Scientist: The target is an (S)-ureidoglycine aminohydrolase cupin domain-containing protein from Microbacteriaceae, possibly one domain of it: MIDSTLRTAALALQLTFDPVATEQVVDGTPQTGYAELEPLGAGEVGVWEMTAGAMSDTEVDELFIVIAGSAEVEFVDTGEKVAYGVGDIGRLHAGQRTIWRVADRIRKVYITPPAR

The starting design is a 71-residue minibinder: SEEDIKEMEELFDVFFAVITENFREVMGAKAEEKGGTLTDAEFNAFKALLQKAMDELLEEYKEAVAADEAQ

The predicted pose of the binder on its target:
């Protein structure tokens, strides 16, 4: 069900931030926060933000749009590095190992497929 | 299952709506900082790229669902 709360401005959405888990910290003291907007079934549409620092992660299938800030994402297995800024579309594949490097902040709207 | 695919399609509708509503505001403001405006052509180009990315993810999901059901 889609209702009027889905029109909430993603930029203004208040997030609760937690420190990145110690084993995932690559540099600094990054924090992350997220809020799910439409958790129909097992999939989700939401907003995610990371503060300054660097963190490692193992990704799931995801499509995202950057709405604030920027980040560089290194795809560890290939060595590829991609810079994302406002308006950029990103695609993550399940199992990709990444390092997110954020100088100031990055906020994105994302969708992940429902579980099978 | 067809219900899983339908739910994914509904999630894409939500995602597209959220993105397009926020994108015009965000990118309009960014364009104005540089003395310009977000043109219809630029917005339509973004929507086309977003749609292509969404179609690719949906196709991968449908293939995964079909593979699971074939077992």
């Amino acid at each position: 069900m889609i209702d009027s709360t889905l029109r909430t401005a993603a930029l203004a959405l208040q997030l609760t931030f937690d420190p990145v888990a110690t084993e995932q910290v690559v540099d600094g003291t990054p924090q992350t926060g997220y809020a799910e907007l439409e958790p129909l079934g097992a999939g989700e549409v939401g907003v995610w933000e990371m503060t300054a620092g660097a963190m490692s992660d193992t990704e799931v299938d995801e499509l995202f749009i950057v709405i604030a800030g920027s980040a560089e994402v290194e795809f560890v297995d290939t060595g590829e590095k991609v810079a994302y800024g406002v308006g950029d579309i990103g695609r993550l594949h399940a199992g990709q190992r990444t390092i997110w490097r954020v100088a100031d902040r990055i906020r994105k709207v994302y969708i992940t497929p429902p579980a099978r | 299952s067809e219900e899983d695919i339908k739910e994914m399609e509904e999630l894409f509708d939500v995602f597209f709506a959220v993105i397009t509503e926020n994108f015009r505001e965000v990118m309009g403001a960014k364009a104005e900082e540089k003395g310009g405006t977000l043109t219809d052509a630029e917005f339509n180009a973004f929507k086309a790229l977003l749609q292509k990315a969404m179609d690719e993810l949906l196709e991968e999901y449908k293939e995964a669902v079909a593979a699971d059901e074939a077992q």

Where do they meet?

Colleague: Mostly on the target's strands, where V45, L63, I65, I89, V109 and I111 form a hydrophobic surface for the binder's two helices. Beside it lie the target's charged D61 and R91, and a loop running from P113 to R116. All structures and binding outcomes here are computed, not measured.

Scientist: The first round tries Y61L, in helix 2. What happens?

Colleague: It is predicted to bind far more weakly, so the start remains the working design. The tyrosine rests against target P113, P114 and R116 and hydrogen-bonds to the P114 backbone. Leucine has neither ring nor hydroxyl, which probably explains the loss, although the variant cannot be placed reliably.

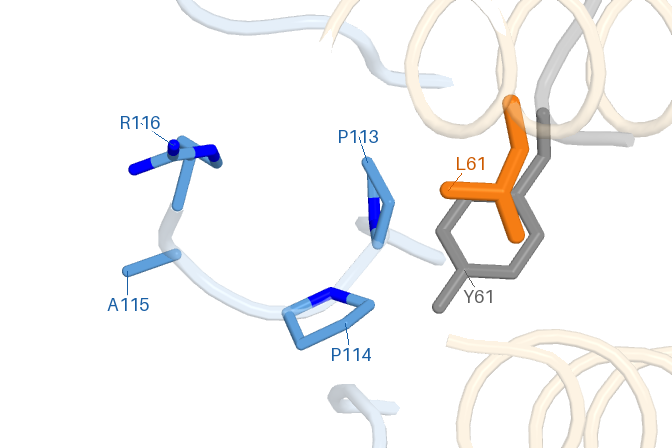
Y61L beside target P113, P114 and R116, with the old side chain gray, the new one orange and target residues blue. Throughout, dashed lines are the polar contacts of just the one model drawn; only those that persist from model to model count as bonds in the text.

Scientist: And F15L, in helix 1?

Colleague: That comes out far behind in the prediction, and phenylalanine stays. Its ring touches target V45, L63, I65, V109, Y110 and I111. The leucine variant has no trustworthy pose, but a smaller side chain plausibly leaves this broad patch underfilled.

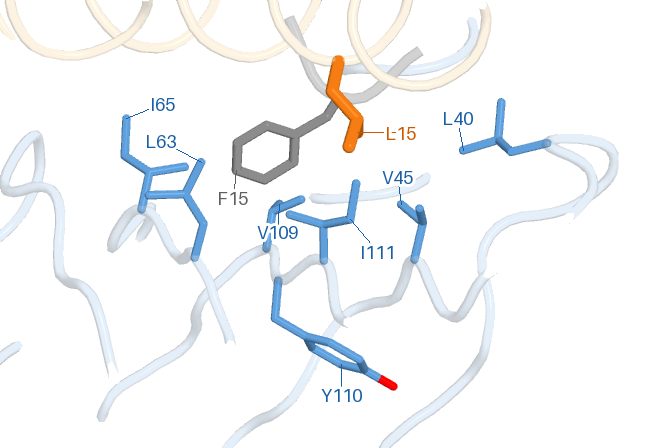
F15L among target V45, L63, I65, V109 and I111.

Scientist: What does L57S do in helix 2?

Colleague: Predicted binding is about the same, so it is not kept. Leucine only grazes target D61, L63, R91 and P113. Serine hydrogen-bonds to R91, but binder F46, L50 and M54 lose some packing, perhaps cancelling any benefit.

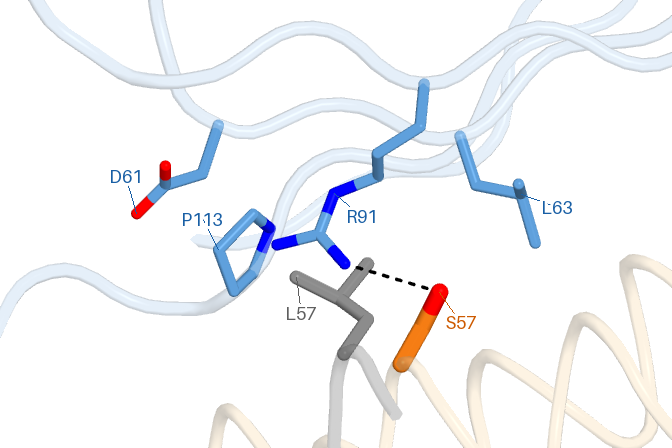
L57S near target D61, L63, R91 and P113.

Scientist: How about F46I, earlier in that helix?

Colleague: It ties with the working design in silico and is set aside. Phenylalanine lies against target I65 and I89, which the shorter isoleucine hardly reaches. Binder L50 shifts from I65 to I89, and binder V18 picks up target R7, which may compensate.

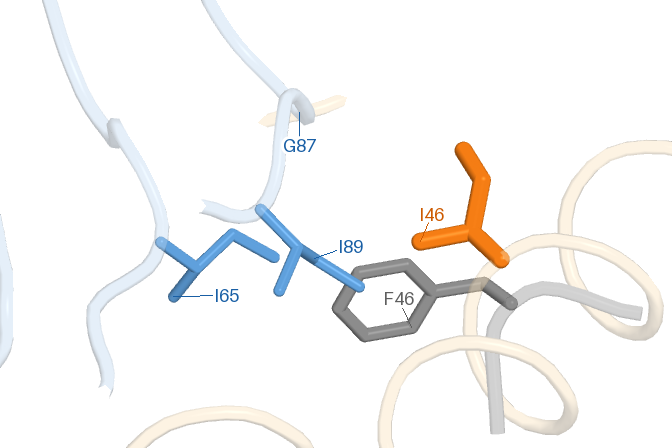
F46I near target I65, G87 and I89.

Scientist: And F46Y at the same position?

Colleague: Expected affinity hardly moves, so F46 remains. Tyrosine keeps target I65, trades I89 for G87 and hydrogen-bonds to the G87 backbone, while binder E21 meets target R7. A new hydrogen bond often just replaces one with water, which may be the case here.

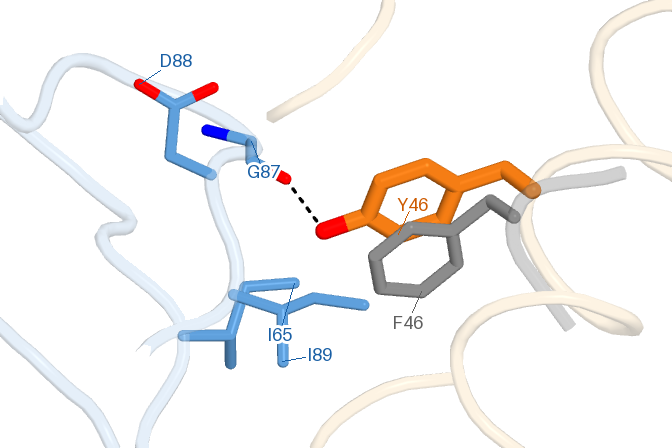
F46Y beside target I65, G87 and I89.

Scientist: What comes of L57M?

Colleague: The modelled interaction gets stronger, and this becomes the working design. Where leucine made only glancing contact, methionine settles against target D61, E62, L63, R91 and P113. Its longer, flexible chain seems to reach a surface that neither leucine nor serine fills. Binder E21 and E25 also gain contact with target L6 and L11, respectively.

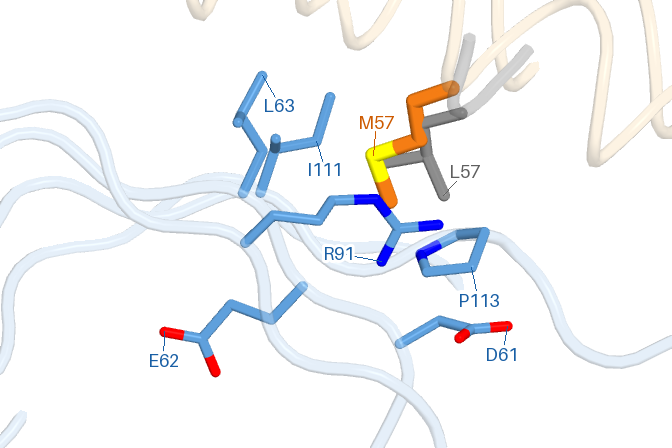
L57M among target D61, E62, L63, R91 and P113.

Scientist: With M57 in place, what about A64D in helix 2?

Colleague: The prediction is level, and alanine stays. Both residues touch target R116. Aspartate adds a salt bridge to it but also sits near the negative target D61, so attraction and repulsion may offset each other.

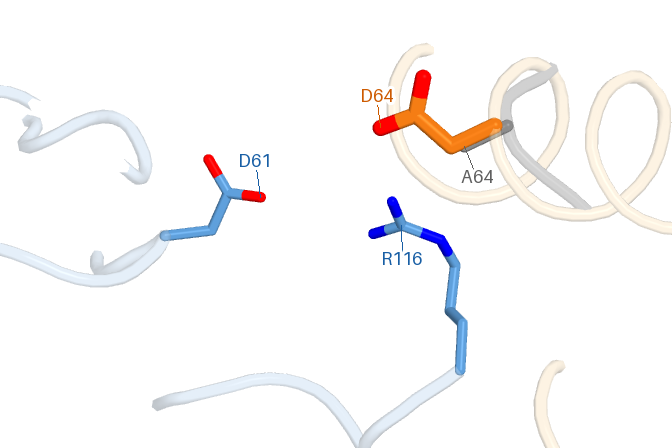
A64D with target D61 and R116.

Scientist: How does A17Y fare in helix 1?

Colleague: It performs about equally in silico and is dropped. Alanine has no consistent contact, whereas tyrosine reaches target I2. Meanwhile binder E21 loses target L6 and binder M27 loses target G87, so contact is redistributed.

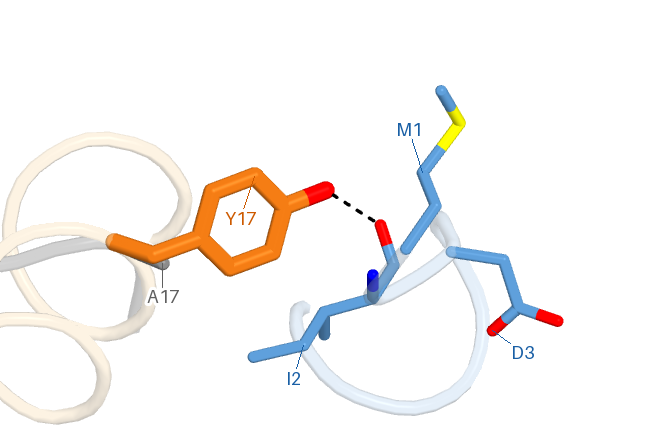
A17Y near target M1, I2 and D3.

Scientist: And D68E, near the end of helix 2?

Colleague: No real change in affinity is expected, so D68 remains. Either acid forms a salt bridge with target R116. The longer glutamate also leans against that arginine, and binder E21 gains a salt bridge to target R7, without evident benefit.

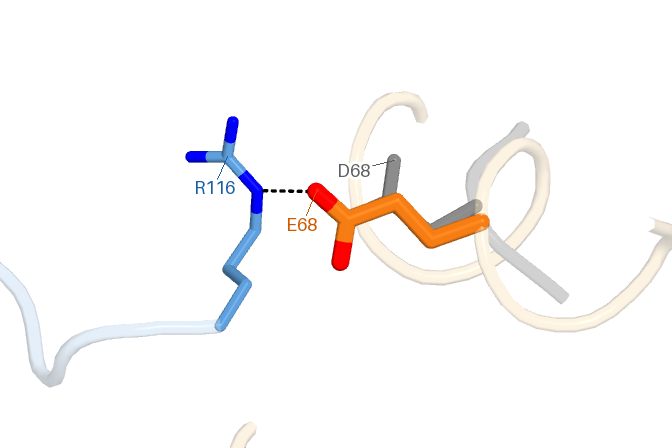
D68E beside target R116.

Scientist: What about V65L, a turn away?

Colleague: Modelled binding holds steady, and valine is retained. Both side chains touch target R116, so the extra carbon finds no new partner. Elsewhere, binder M57 loses contact with target L63.

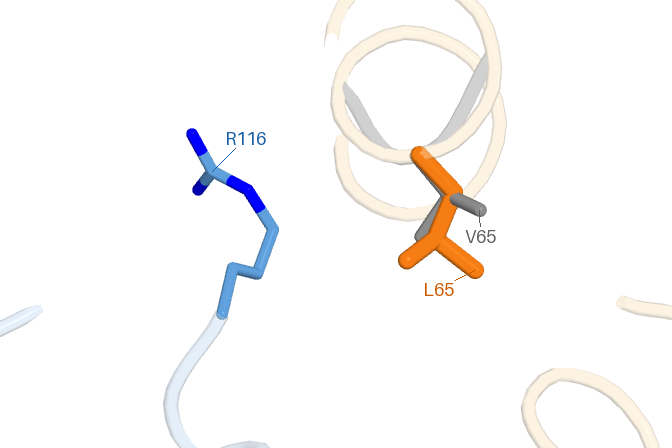
V65L next to target R116.

Scientist: Back in helix 1, what does V14I do?

Colleague: It comes out even in the prediction and is not carried forward. In the working design, valine touches target V45, and isoleucine adds I2 and E38. Valine reaches those too in the starting model, so they may be marginal contacts.

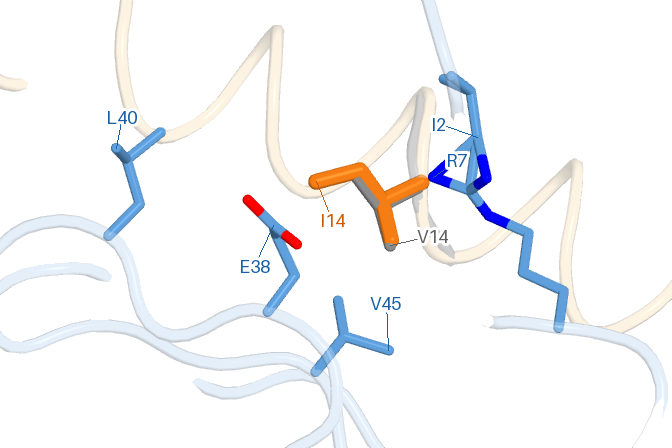
V14I near target I2, E38 and V45.

Scientist: And the replacement M8F, in the same helix?

Colleague: It is predicted to bind about as tightly, so methionine stays. Both residues cover target P113 and P114, and phenylalanine extends to I111. Aromatic rings often suit prolines, but methionine apparently serves as well here.

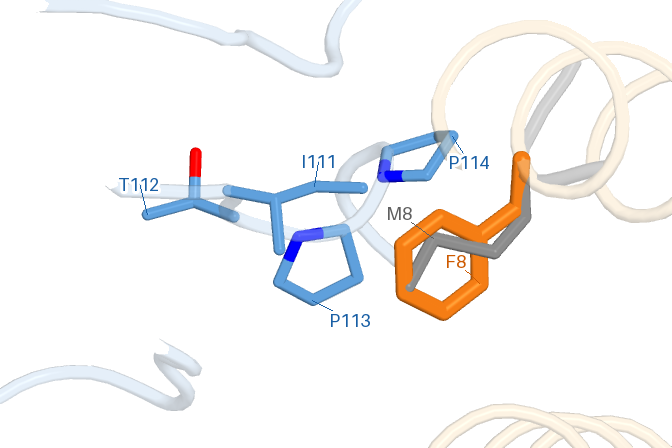
M8F beside target I111, P113 and P114.

Scientist: What happens with F12L, one turn along?

Colleague: It outperforms the working design in silico and is carried forward with M57. Both side chains contact target I111, while binder V18 gains target R7 and binder E21 loses target L6. Those shifts also occur in neutral rounds, so the contacts do not explain the gain. Leucine may simply fit more comfortably.

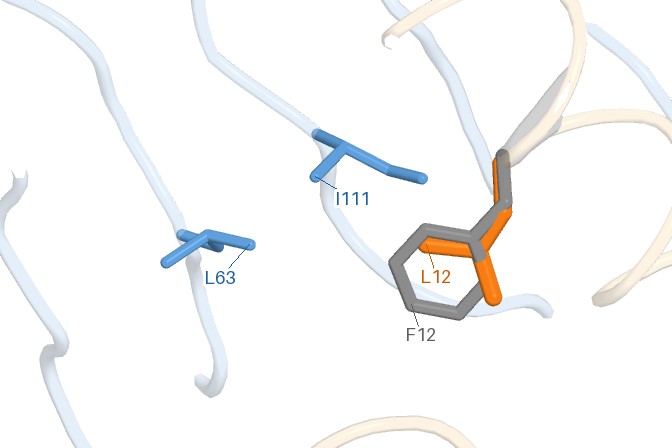
F12L near target L63 and I111.

Scientist: On that background, how does M57Y compare?

Colleague: It is expected to reduce affinity, so M57 stays. Tyrosine keeps target E62, L63 and R91 but exchanges P113 for I111, hydrogen-bonding to its backbone. Packing also shifts along helix 2: binder L49, L50 and A53 gain target I89, while binder F46 loses it and L50 leaves target I65. The rigid ring may push the helix into a less favorable position.

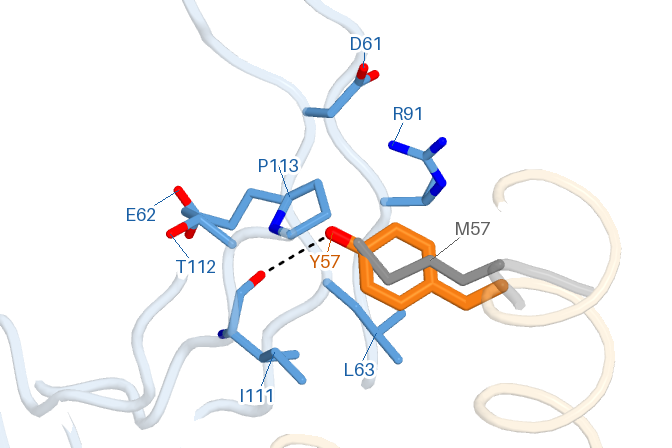
M57Y among target E62, L63, R91, I111 and P113.

Scientist: What about D4L, at the beginning of helix 1?

Colleague: That is predicted to bind more tightly and joins the working design. Aspartate only skims target P114, A115 and R116, and leucine only skims P114 and A115, so contacts offer little explanation. Leucine might favor the helix, or cost less to shield from water than a charged group.

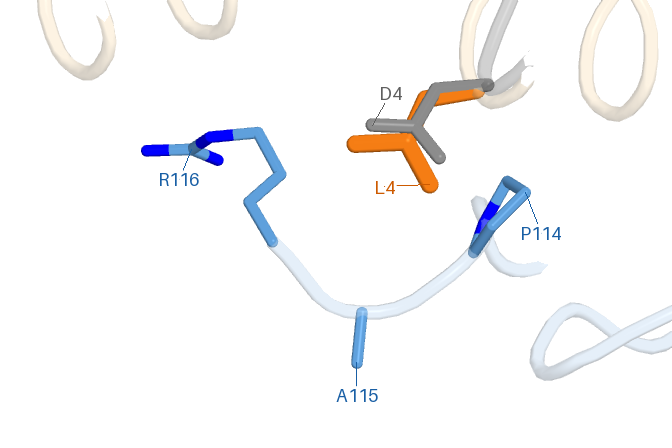
D4L near target P114, A115 and R116.

Scientist: And I19A, further along that helix?

Colleague: It comes out ahead in the prediction and is kept. Isoleucine presses on target I65 and V109, whereas alanine scarcely reaches I65. However, binder N22 gains target I67, binder F23 gains target G87, and binder L50 moves from target I65 to I89. Binder V18 and K30 lose target L37 and V86, respectively. Removing bulk may let the surrounding residues seat better.

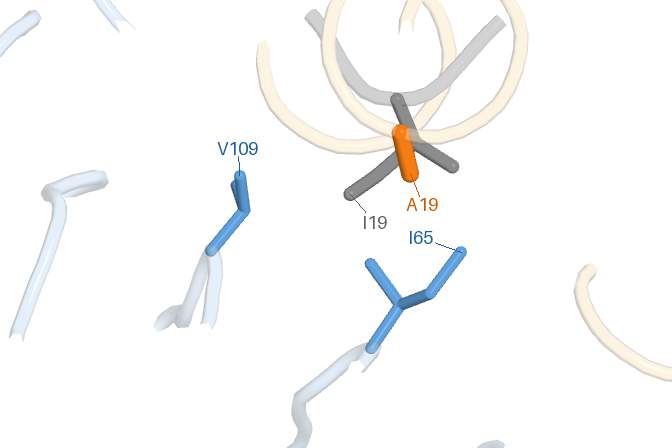
I19A beside target I65 and V109.

Scientist: Which design is best overall?

Colleague: The one carrying D4L/F12L/I19A/L57M, which is predicted to bind far more tightly than the start and has a confidently modelled interface: SEELIKEMEELLDVFFAVATENFREVMGAKAEEKGGTLTDAEFNAFKALLQKAMDEMLEEYKEAVAADEAQ

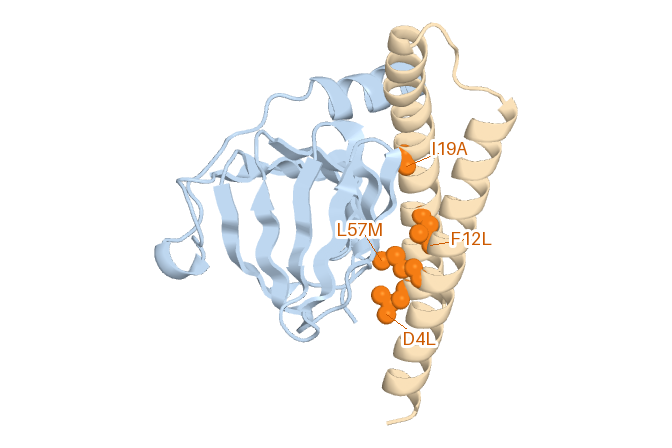
The final complex, with the target pale blue, the binder pale orange and the side chains of D4L/F12L/I19A/L57M as orange spheres.

Scientist: So what does this target want from a binder?

Colleague: The predictions favor two aromatic anchors: binder F15 on the hydrophobic strands, and binder Y61 against the target's proline pair, with a hydrogen bond to the backbone. Around them, fit seems to matter more than size. The favored binder residues are flexible methionine at 57, leucine at 12 and 4, and small alanine at 19. Binder E60 and D68 pair with target R91 and R116, although no round tests removing those charges.

Binder position 46 tolerates phenylalanine, isoleucine or tyrosine, while the larger side chains tried at 8, 14, 17, 64, 65 and 68 bring no predicted gain. The predictions argue against shrinking either anchor to leucine, putting tyrosine at 57, or assuming that an extra hydrogen bond or salt bridge will by itself tighten binding.